The target was bacterial dihydroorotate dehydrogenase, possibly a single domain of it.

Target sequence: MTDERTKMNATIYKIVPALLWQEARRAGQFAGAPIDLADGFIHFSTHDQVAETAARHFEGQTDLLLVAVDADALGDKLVYEPSRGGALFPHLYAPLTLDAVRWEKPLPLGADGKHIFPELAP

Starting antibody Fv, with each chain numbered sequentially: VH: EVQLVQSGAEVKKPGESLKISCKASGYSFTSYLIGWVRQMPGKGLEWMGIIIPRLSIIRYSPSFQGQVTISADKSISTAYLQWSSLKASDTAMYYCARTTHEDKDYDYWGQGTLVTVSS VL: DIQMTQSPSSLSASVGDRVTITCQASQDISKFLNWYQQKPGKAPKLLIYDASKLQTGVPSRFSGSGSGTDFTLTISSLQPEDIATYYCQQSVGLYSATFGQGTKVEIK

Co-folded model of the target and the binder:
């Protein structure tokens, strides 16, 4: 069965401190979090990767946003590169322009120490 | 299988140039990164630098900046480490190793290239 | 830069002994700490990543623990083939890998 939204809509996700994202909104683009700048590309996660990203990289952190991004809007500077186990992660070798952003939502820390995710699109 | 095969041992004199190689097979060369690690005789491992072959992005440890040149030839899946003028203190084992953008551990290593620099 | 200090620098133990090696980072590195085994005359081999996860093919007698600044590699029952030098390595950033000085493990 083909879902037309799946064909036209490839969403990827960035977890970012709210203050850093506020700076991006003022600048008109997001150049990257400190790790993105250090590594030379913006790290993203797919819907099935982002919970692990939160657990591995953002454990215990508050004041985070989850930013949903239209992957198709990013062009050929978005590449998928393998991890240790072969799974492909989206990496953007350019600043993220804000017109590619689909939505921004709070990513609160739950009582069990895990972040609480909104509904995620594939 | 993933393999990194390095060029053979070298015996050189101070002042000579040298370029050693690390040929990758069993995976998509441009999808992964190659780092270089020095091990001086009887000593530990020292990270020298890394290349992202797809973009030709190269970064060096501060201790090795200006001391060596890291490069790659994507068409033959090969990374290189080279010196324009060897010193006796460059005598060491040199390893290449593969890492990923996300995990940053080095999961596959070459067999090493022994470089001996002596008069 | 993040410095990694291992202890002990060497140790000698009997087959079957429990062996513990420690690694201390100069600053909080969360769980971004890897362990490598280098047998005599061989290239290093990844044993443990993310402080505690075993690499594929690594025997279950190896385990890792810790987070923040203090990390431990444990061999629950030392075997003759475990003669090696063990290195920790921080993996916080792509361009800043730092290894500990190593711990040489021998059988007495």
């Amino acid at each position: 069965m083909t879902d037309e939204r799946t064909k036209m809509n490839a969403t990827i996700y960035k977890i970012v401190p709210a203050l850093l994202w506020q700076e991006a909104r003022r600048a008109g683009q997001f150049a990257g979090a400190p790790i993105d700048l250090a590594d030379g590309f913006i790290h993203f996660s797919t819907h099935d990767q982002v919970a692990e990203t939160a657990a591995r990289h953002f454990e215990g952190q508050t004041d985070l946003l989850l930013v949903a991004v239209d992957a198709d809007a990013l062009g050929d500077k978005l590449v998928y590169e393998p991890s240790r186990g072969g799974a492909l992660f989206p990496h953007l070798y350019a600043p993220l322009t804000l017109d590619a952003v689909r939505w921004e939502k709070p990513l609160p820390l739950g009582a069990d120490g895990k972040h609480i995710f909104p509904e995620l699109a594939p | 299988e993933v393999q990194l095969v390095q060029s053979g041992a070298e015996v050189k004199k101070p002042g000579e140039s040298l370029k050693i190689s690390c040929k990758a097979s069993g995976y998509s060369f441009t999808s992964y990164l190659i780092g270089w690690v020095r091990q001086m005789p009887g000593k530990g491992l020292e990270w020298m630098g890394i290349i992202i072959p797809r973009l030709s992005i190269i970064r060096y440890s501060p201790s090795f900046q200006g001391q060596v040149t890291i490069s790659a030839d994507k068409s033959i899946s090969t990374a290189y480490l080279q010196w324009s003028s060897l010193k006796a203190s460059d005598t060491a084992m040199y390893y290449c190793a593969r890492t990923t953008h996300e995990d940053k551990d080095y999961d596959y290593w070459g067999q090493g290239t022994l470089v001996t620099v002596s008069s | 830069d993040i410095q990694m200090t291992q202890s002990p620098s060497s140790l000698s133990a009997s087959v079957g002994d429990r062996v513990t090696i420690t690694c201390q980072a100069s600053q909080d590195i969360s769980k971004f700490l890897n362990w490598y085994q280098q047998k005599p005359g061989k290239a290093p081999k990844l044993l443990i990543y993310d402080a505690s996860k075993l690499q594929t093919g690594v025997p279950s007698r190896f385990s890792g623990s810790g987070s923040g600044t203090d990390f431990t590699l444990t061999i629950s029952s030392l075997q003759p083939e475990d003669i090696a030098t063990y290195y920790c390595q921080q993996s916080v950033g792509l361009y800043s890998a730092t290894f500990g000085q190593g711990t040489k493990v021998e059988i007495k």

All structures and effects on binding described here were computed, and none was measured experimentally.

The first mutant combined VH E102D in CDR-H3 with VL L94Y in CDR-L3. VH E102 had hydrogen-bonded to target H43 and H91 and lain against F89 and H91, while VL L94 had rested on target D39 and made a backbone hydrogen bond to it. Relative to the starting design, the first incumbent, the predicted effect was strongly negative. The aspartate still bonded to both histidines, but the tyrosine left D39 for target I35 and H57, and the pose shifted. VH K104 lost its salt bridge to D39, and VL D28 and D50 came near the like charges of target E59 and E52. A shorter acid or a bulkier ring could have driven this movement.

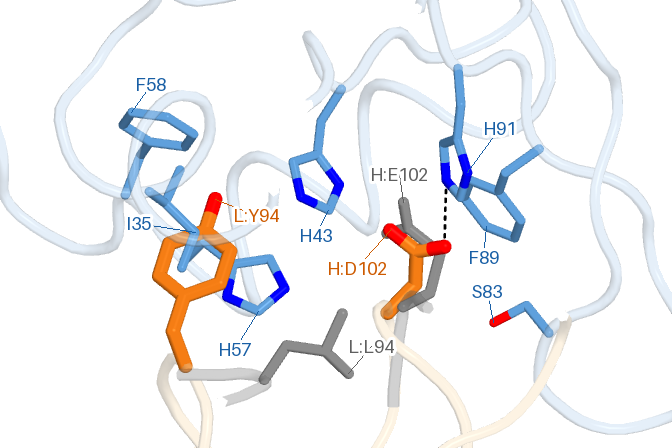
VH E102D and VL L94Y are shown with target I35, H43, H57, F58, S83, F89 and H91, with old side chains in gray, new ones in orange and target residues in blue. These views use one predicted model apiece and draw its polar contacts as dashes; a bond that most other predictions lack is treated as absent in the text.

The next mutant paired VH S31H in CDR-H1 with VH R54E in CDR-H2. The serine had touched target P82, and the arginine had lain against target V79 and formed a salt bridge with E81. The pair was predicted to be deleterious. The histidine still met P82, whereas the glutamate found no stable partner. Placing an acid near the acidic E81 was a plausible cause, although the histidine was not tested separately.

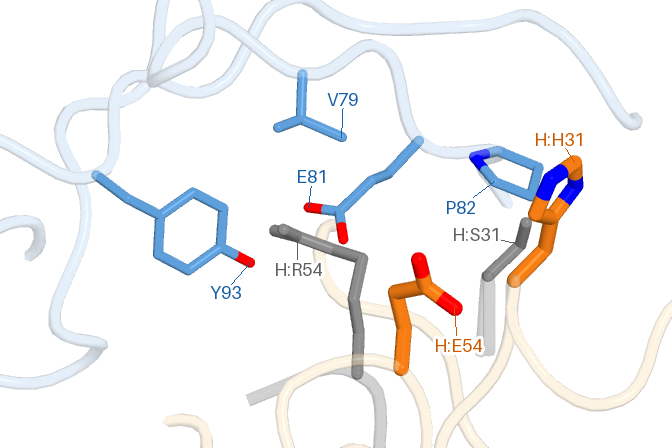
VH S31H and VH R54E are shown with target V79, E81, P82 and Y93.

VH R54M replaced the same arginine with an uncharged side chain. It was accompanied by VL F32Y in CDR-L1, where the phenylalanine had contacted target R56 and H57. Together they were predicted to be neutral, and the incumbent stood. The methionine only grazed target R5, while the tyrosine gave up R56 but added a hydrogen bond to H57. Either the salt bridge to E81 mattered little or the new bond offset its loss.

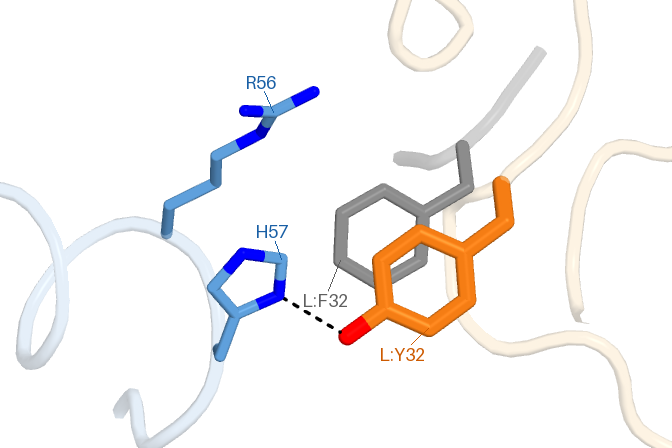
VL F32Y is shown with target R56 and H57.

VH T30Y altered a CDR-H1 threonine that had no consistent contact with the target. The predicted effect was negligible, and the substitution was not kept. The tyrosine made no lasting contact either, suggesting that this position lay too far out for even a large ring to contribute.

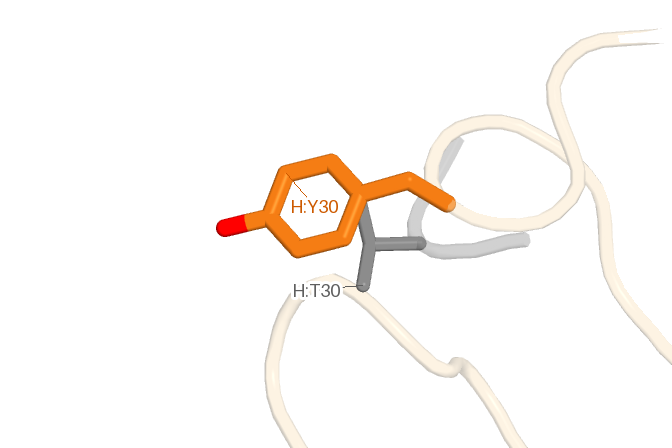
VH T30Y is shown, with no target residue near enough to be drawn.

VH H101T was tested together with VL G93Y. The histidine, in CDR-H3, had sat against target F41, E81 and H91 and hydrogen-bonded to target E81 and Y93; the glycine, in CDR-L3, had only brushed target I35 and D39. The predicted effect was positive, and this mutant became the incumbent. The threonine stayed against F41 and hydrogen-bonded to E81 and H91. The new tyrosine covered target I35 and A38, although VL L94 and Y95 each lost some contact with D39. Burial of the nonpolar helical patch may have helped, as may the fit of a small hydroxyl-bearing residue beside H91, but neither substitution was isolated.

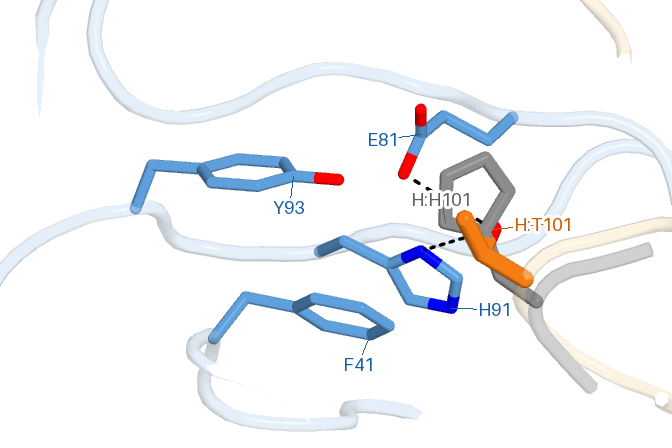
VH H101T is shown with target F41, E81, H91 and Y93.

In VH Y32N, the substituted residue was a CDR-H1 tyrosine that had leaned on target P82. This change was predicted to be deleterious. The asparagine scarcely reached the proline. Aromatic rings stack well on proline, and a short polar amide probably could not provide the same surface.

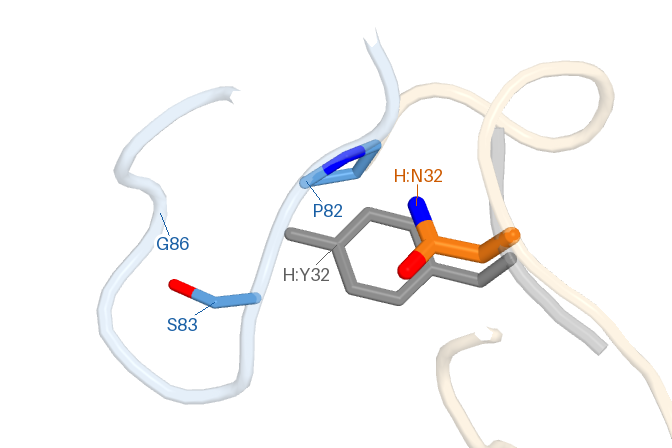
VH Y32N is shown with target P82, S83 and G86.

Another mutant carried VH D103N and VL Y93F. The CDR-H3 aspartate had formed salt bridges with target R56 and R84, touched S83 and R84, and hydrogen-bonded to the R84 backbone. The VL tyrosine had covered target I35 and A38. Their combined predicted effect was negative. The phenylalanine preserved the nonpolar contacts, and the asparagine kept everything except the salt bridges, which made the missing charge the likelier explanation.

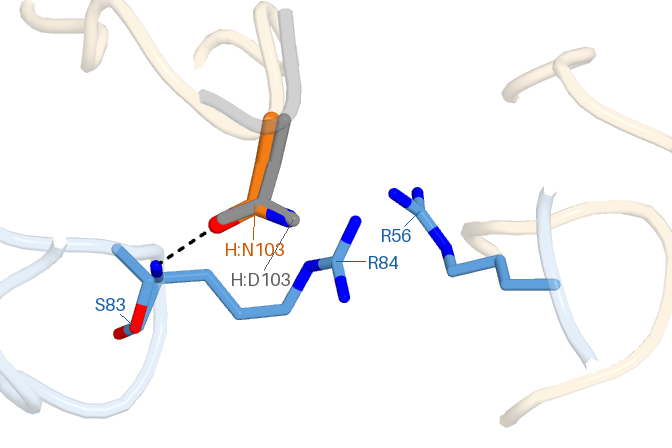
VH D103N is shown with target R56, S83 and R84.

VH E102T was combined with the framework substitution VL Y49S. In the incumbent, the glutamate had bonded to target H43 and H91 and touched S83 and F89, and the tyrosine had lain against target R84. The mutant was predicted to be strongly deleterious. The threonine remained beside S83 and F89 but bonded to neither histidine. The serine hydrogen-bonded to R84 in place of the ring contact, and VH D103 lost its salt bridge to R56. Both mutants that shortened VH E102 thus fared very poorly, consistent with a need for glutamate's reach, though each carried a second substitution.

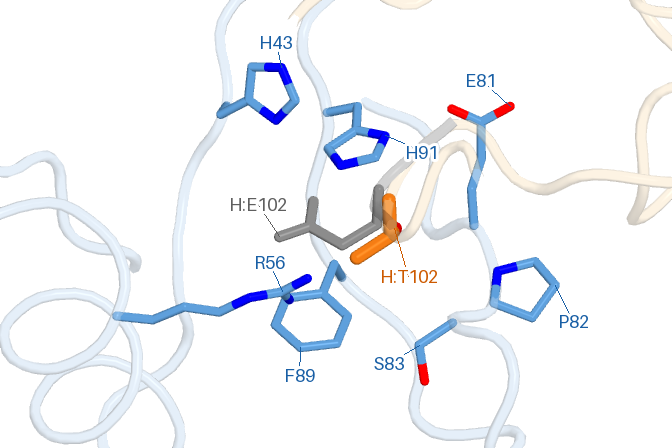
VH E102T is shown with target H43, R56, E81, P82, S83, F89 and H91.

VH D103N was then examined alone, again replacing the aspartate that had bridged target R56 and R84. The predicted effect was negative. As before, the asparagine retained the contacts with S83 and R84 and the bond to the R84 backbone, but formed no salt bridge. Because the two side chains are nearly identical in shape, this pointed to charge as the useful property. It also showed that VL Y93F was not needed to explain the earlier decline.

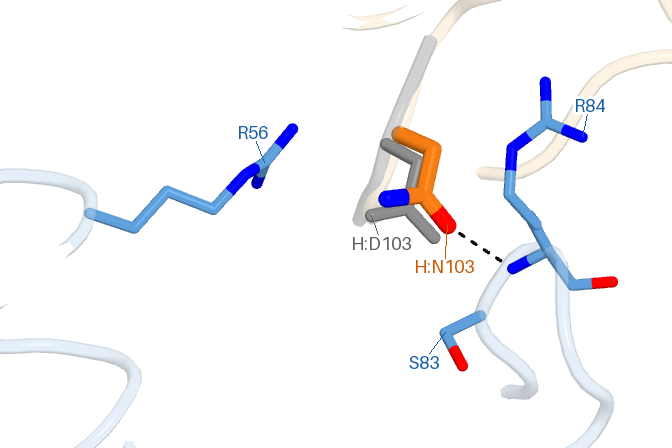
VH D103N is shown with target R56, S83 and R84.

The following mutant introduced VL D50N in CDR-L2 and VL Y95N in CDR-L3. The aspartate had also paired with target R56 and R84, and the tyrosine had rested on target D39. These substitutions were predicted to be deleterious. VL N50 kept only a hydrogen bond to R56, and VH D103 lost its salt bridge to that arginine. VL N95 moved to target A38, touching it and bonding to its backbone. Reduced charge complementarity around the arginines was a reasonable explanation, but removal of the ring may have contributed.

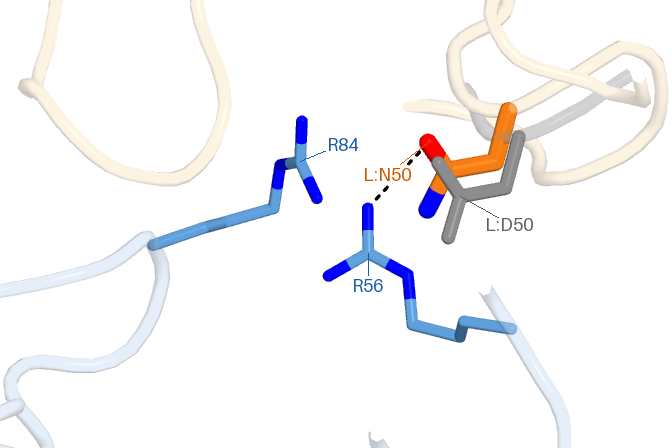
VL D50N is shown with target R56 and R84.

VH T100Q and VH D103S changed two CDR-H3 positions at once. The threonine had contacted target P82 and S83, and the aspartate had held R56 and R84. Here the predicted effect was strongly negative. The glutamine touched only S83, and the serine merely lay against R84, without the salt bridges or the backbone bond. Neighbouring VH T101 also lost contact with target E81. Removing the acid probably accounted for part of the decline, and the longer glutamine may have further disturbed the loop.

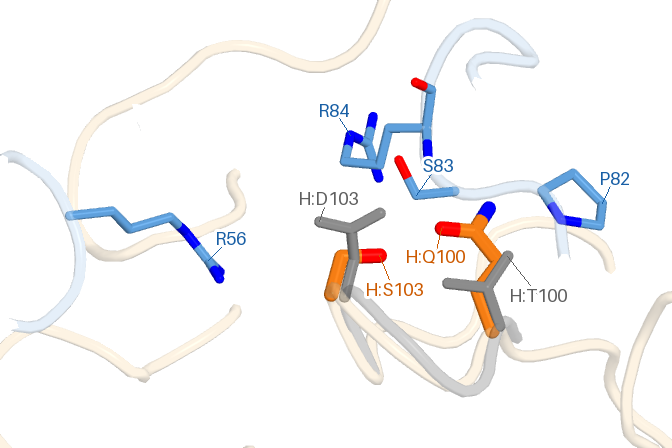
VH D103S and VH T100Q are shown with target R56, P82, S83 and R84.

VH I52N replaced a CDR-H2 isoleucine that had no persistent target contact. It was predicted to be beneficial and was carried forward in the new incumbent. The asparagine did not engage the target either, so the contacts did not explain the gain. An indirect effect on loop conformation was possible.

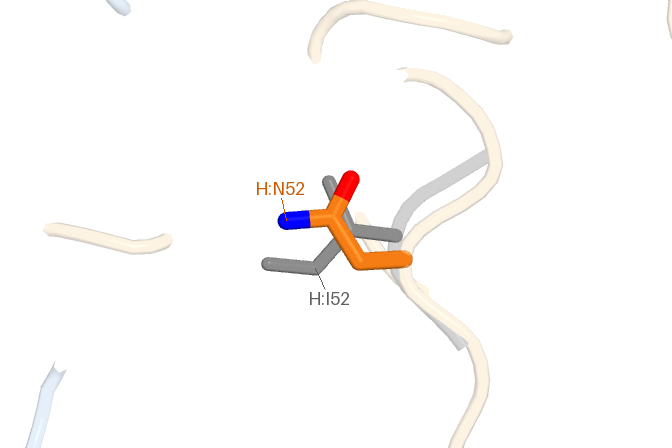
VH I52N is shown, with no target residue within drawing range.

VH D105T and VH D107E were introduced together in CDR-H3. VH D105 had formed a salt bridge with target R84, which VH D107 had only skimmed. The pair was predicted to be neutral and was not retained. The threonine lay against R84, the longer glutamate took over the salt bridge, and VL Q55 gained a hydrogen bond to the same arginine. VH D103 lost its salt bridges to R56 and R84 while keeping its charge. This suggested that nearby acids could share the task, with the overall negative charge mattering more than any particular pairing.

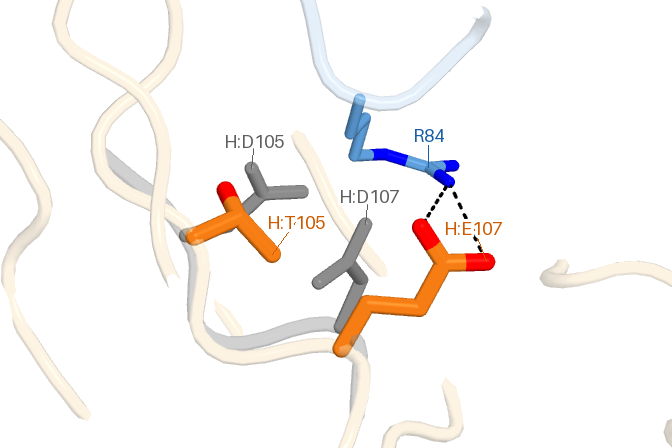
VH D105T and VH D107E are shown with target R84.

VH Y32Q was paired with VL L94I. The tyrosine had been in contact with target P82, and the leucine had made a backbone hydrogen bond to target D39. The combination was predicted to be strongly deleterious. The isoleucine kept that bond and added contacts with D39 and F41, but the glutamine hardly met P82, and VH T101 drew away from target E81. The resemblance to VH Y32N implicated loss of the ring, although a cost from the β-branched isoleucine could not be excluded.

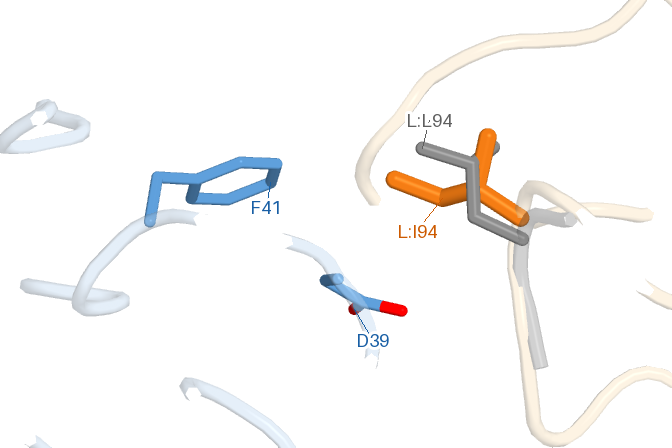
VL L94I is shown with target D39 and F41.

VH D103S was next combined with VH L55P. The aspartate had engaged target R56, S83 and R84, and the CDR-H2 leucine had touched target Y93. A negative effect was predicted. The proline maintained the contact with Y93, while the serine again kept only a contact with R84. VH R54 lost its salt bridge to target E81, and VL K53 gained one to target E52. The result agreed with the other mutants that removed the charge at VH position 103, leaving the proline's share uncertain.

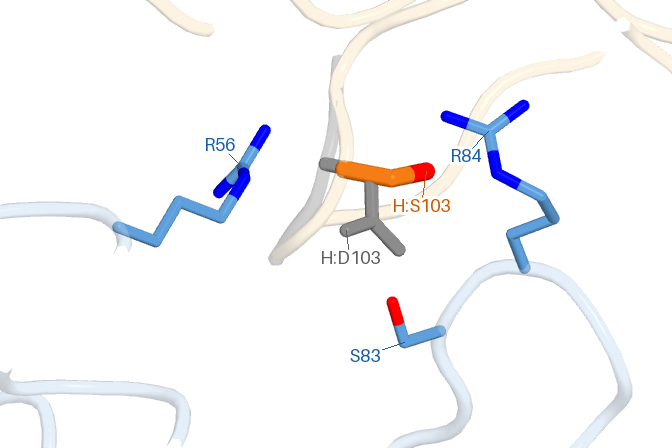
VH D103S is shown with target R56, S83 and R84.

VH T100D was tested with VL F32T. The VH threonine had touched target P82 and S83, and the VL phenylalanine had lain against target R56 and H57. This mutant was predicted to be beneficial and replaced the incumbent. The aspartate touched only S83, the new threonine was at the edge of contact with H57, and VH T101 lost its hydrogen bond to target E81. Elsewhere, VH Y32 gained a hydrogen bond to the S83 backbone, VH D105 settled against R84, and VL K53 paired with target E52. The gain may have come from these adjustments or from extra negative charge near R84, and could not be assigned to either substitution.

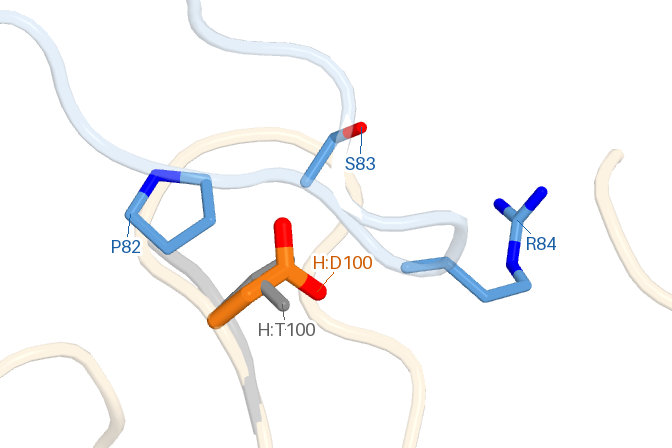
VH T100D is shown with target P82, S83 and R84.

This last incumbent was the best design overall. It carried VH I52N, T100D and H101T with VL F32T and G93Y, had a confidently modelled interface, and was predicted to bind far better than the starting design.

Final sequences: VH: EVQLVQSGAEVKKPGESLKISCKASGYSFTSYLIGWVRQMPGKGLEWMGIINPRLSIIRYSPSFQGQVTISADKSISTAYLQWSSLKASDTAMYYCARTDTEDKDYDYWGQGTLVTVSS VL: DIQMTQSPSSLSASVGDRVTITCQASQDISKTLNWYQQKPGKAPKLLIYDASKLQTGVPSRFSGSGSGTDFTLTISSLQPEDIATYYCQQSVYLYSATFGQGTKVEIK

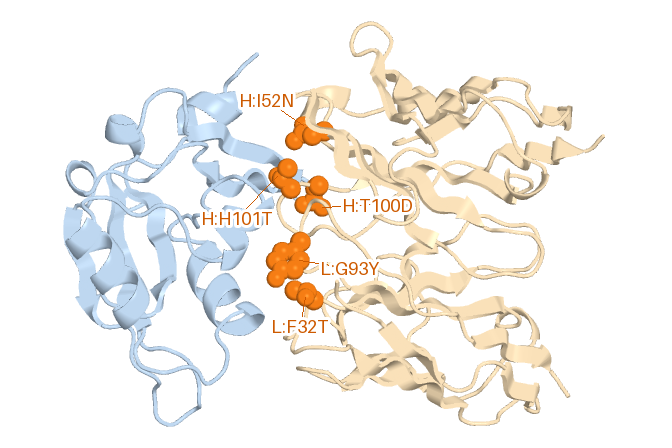
The final complex is shown with the target in pale blue, the binder in pale orange and the side chains that differ from the start as orange spheres.

Overall, the predictions favored an acidic surface facing target R56 and R84, with aspartate at VH 103 supported by acids at VL 50 and VH 105 or 107. They also favored glutamate at VH 102 reaching target H43 and H91, and an aromatic ring at VH 32 against target P82. At target D39, the best design retained a salt bridge from VH K104 and a backbone bond from VL L94. A ring at VL 93 over target I35 and A38 was favored jointly with threonine at VH 101, as was aspartate at VH 100 with threonine at VL 32. Asparagine at VH 52 was preferred without any direct contact.

The clearest changes to avoid were neutralizing VH D103 and replacing VH Y32 with an amide. On the evidence of paired substitutions only, the predictions also disfavored shortening VH E102, neutralizing VL D50, replacing VL L94 or Y49, and placing an acid at VH 54 near target E81.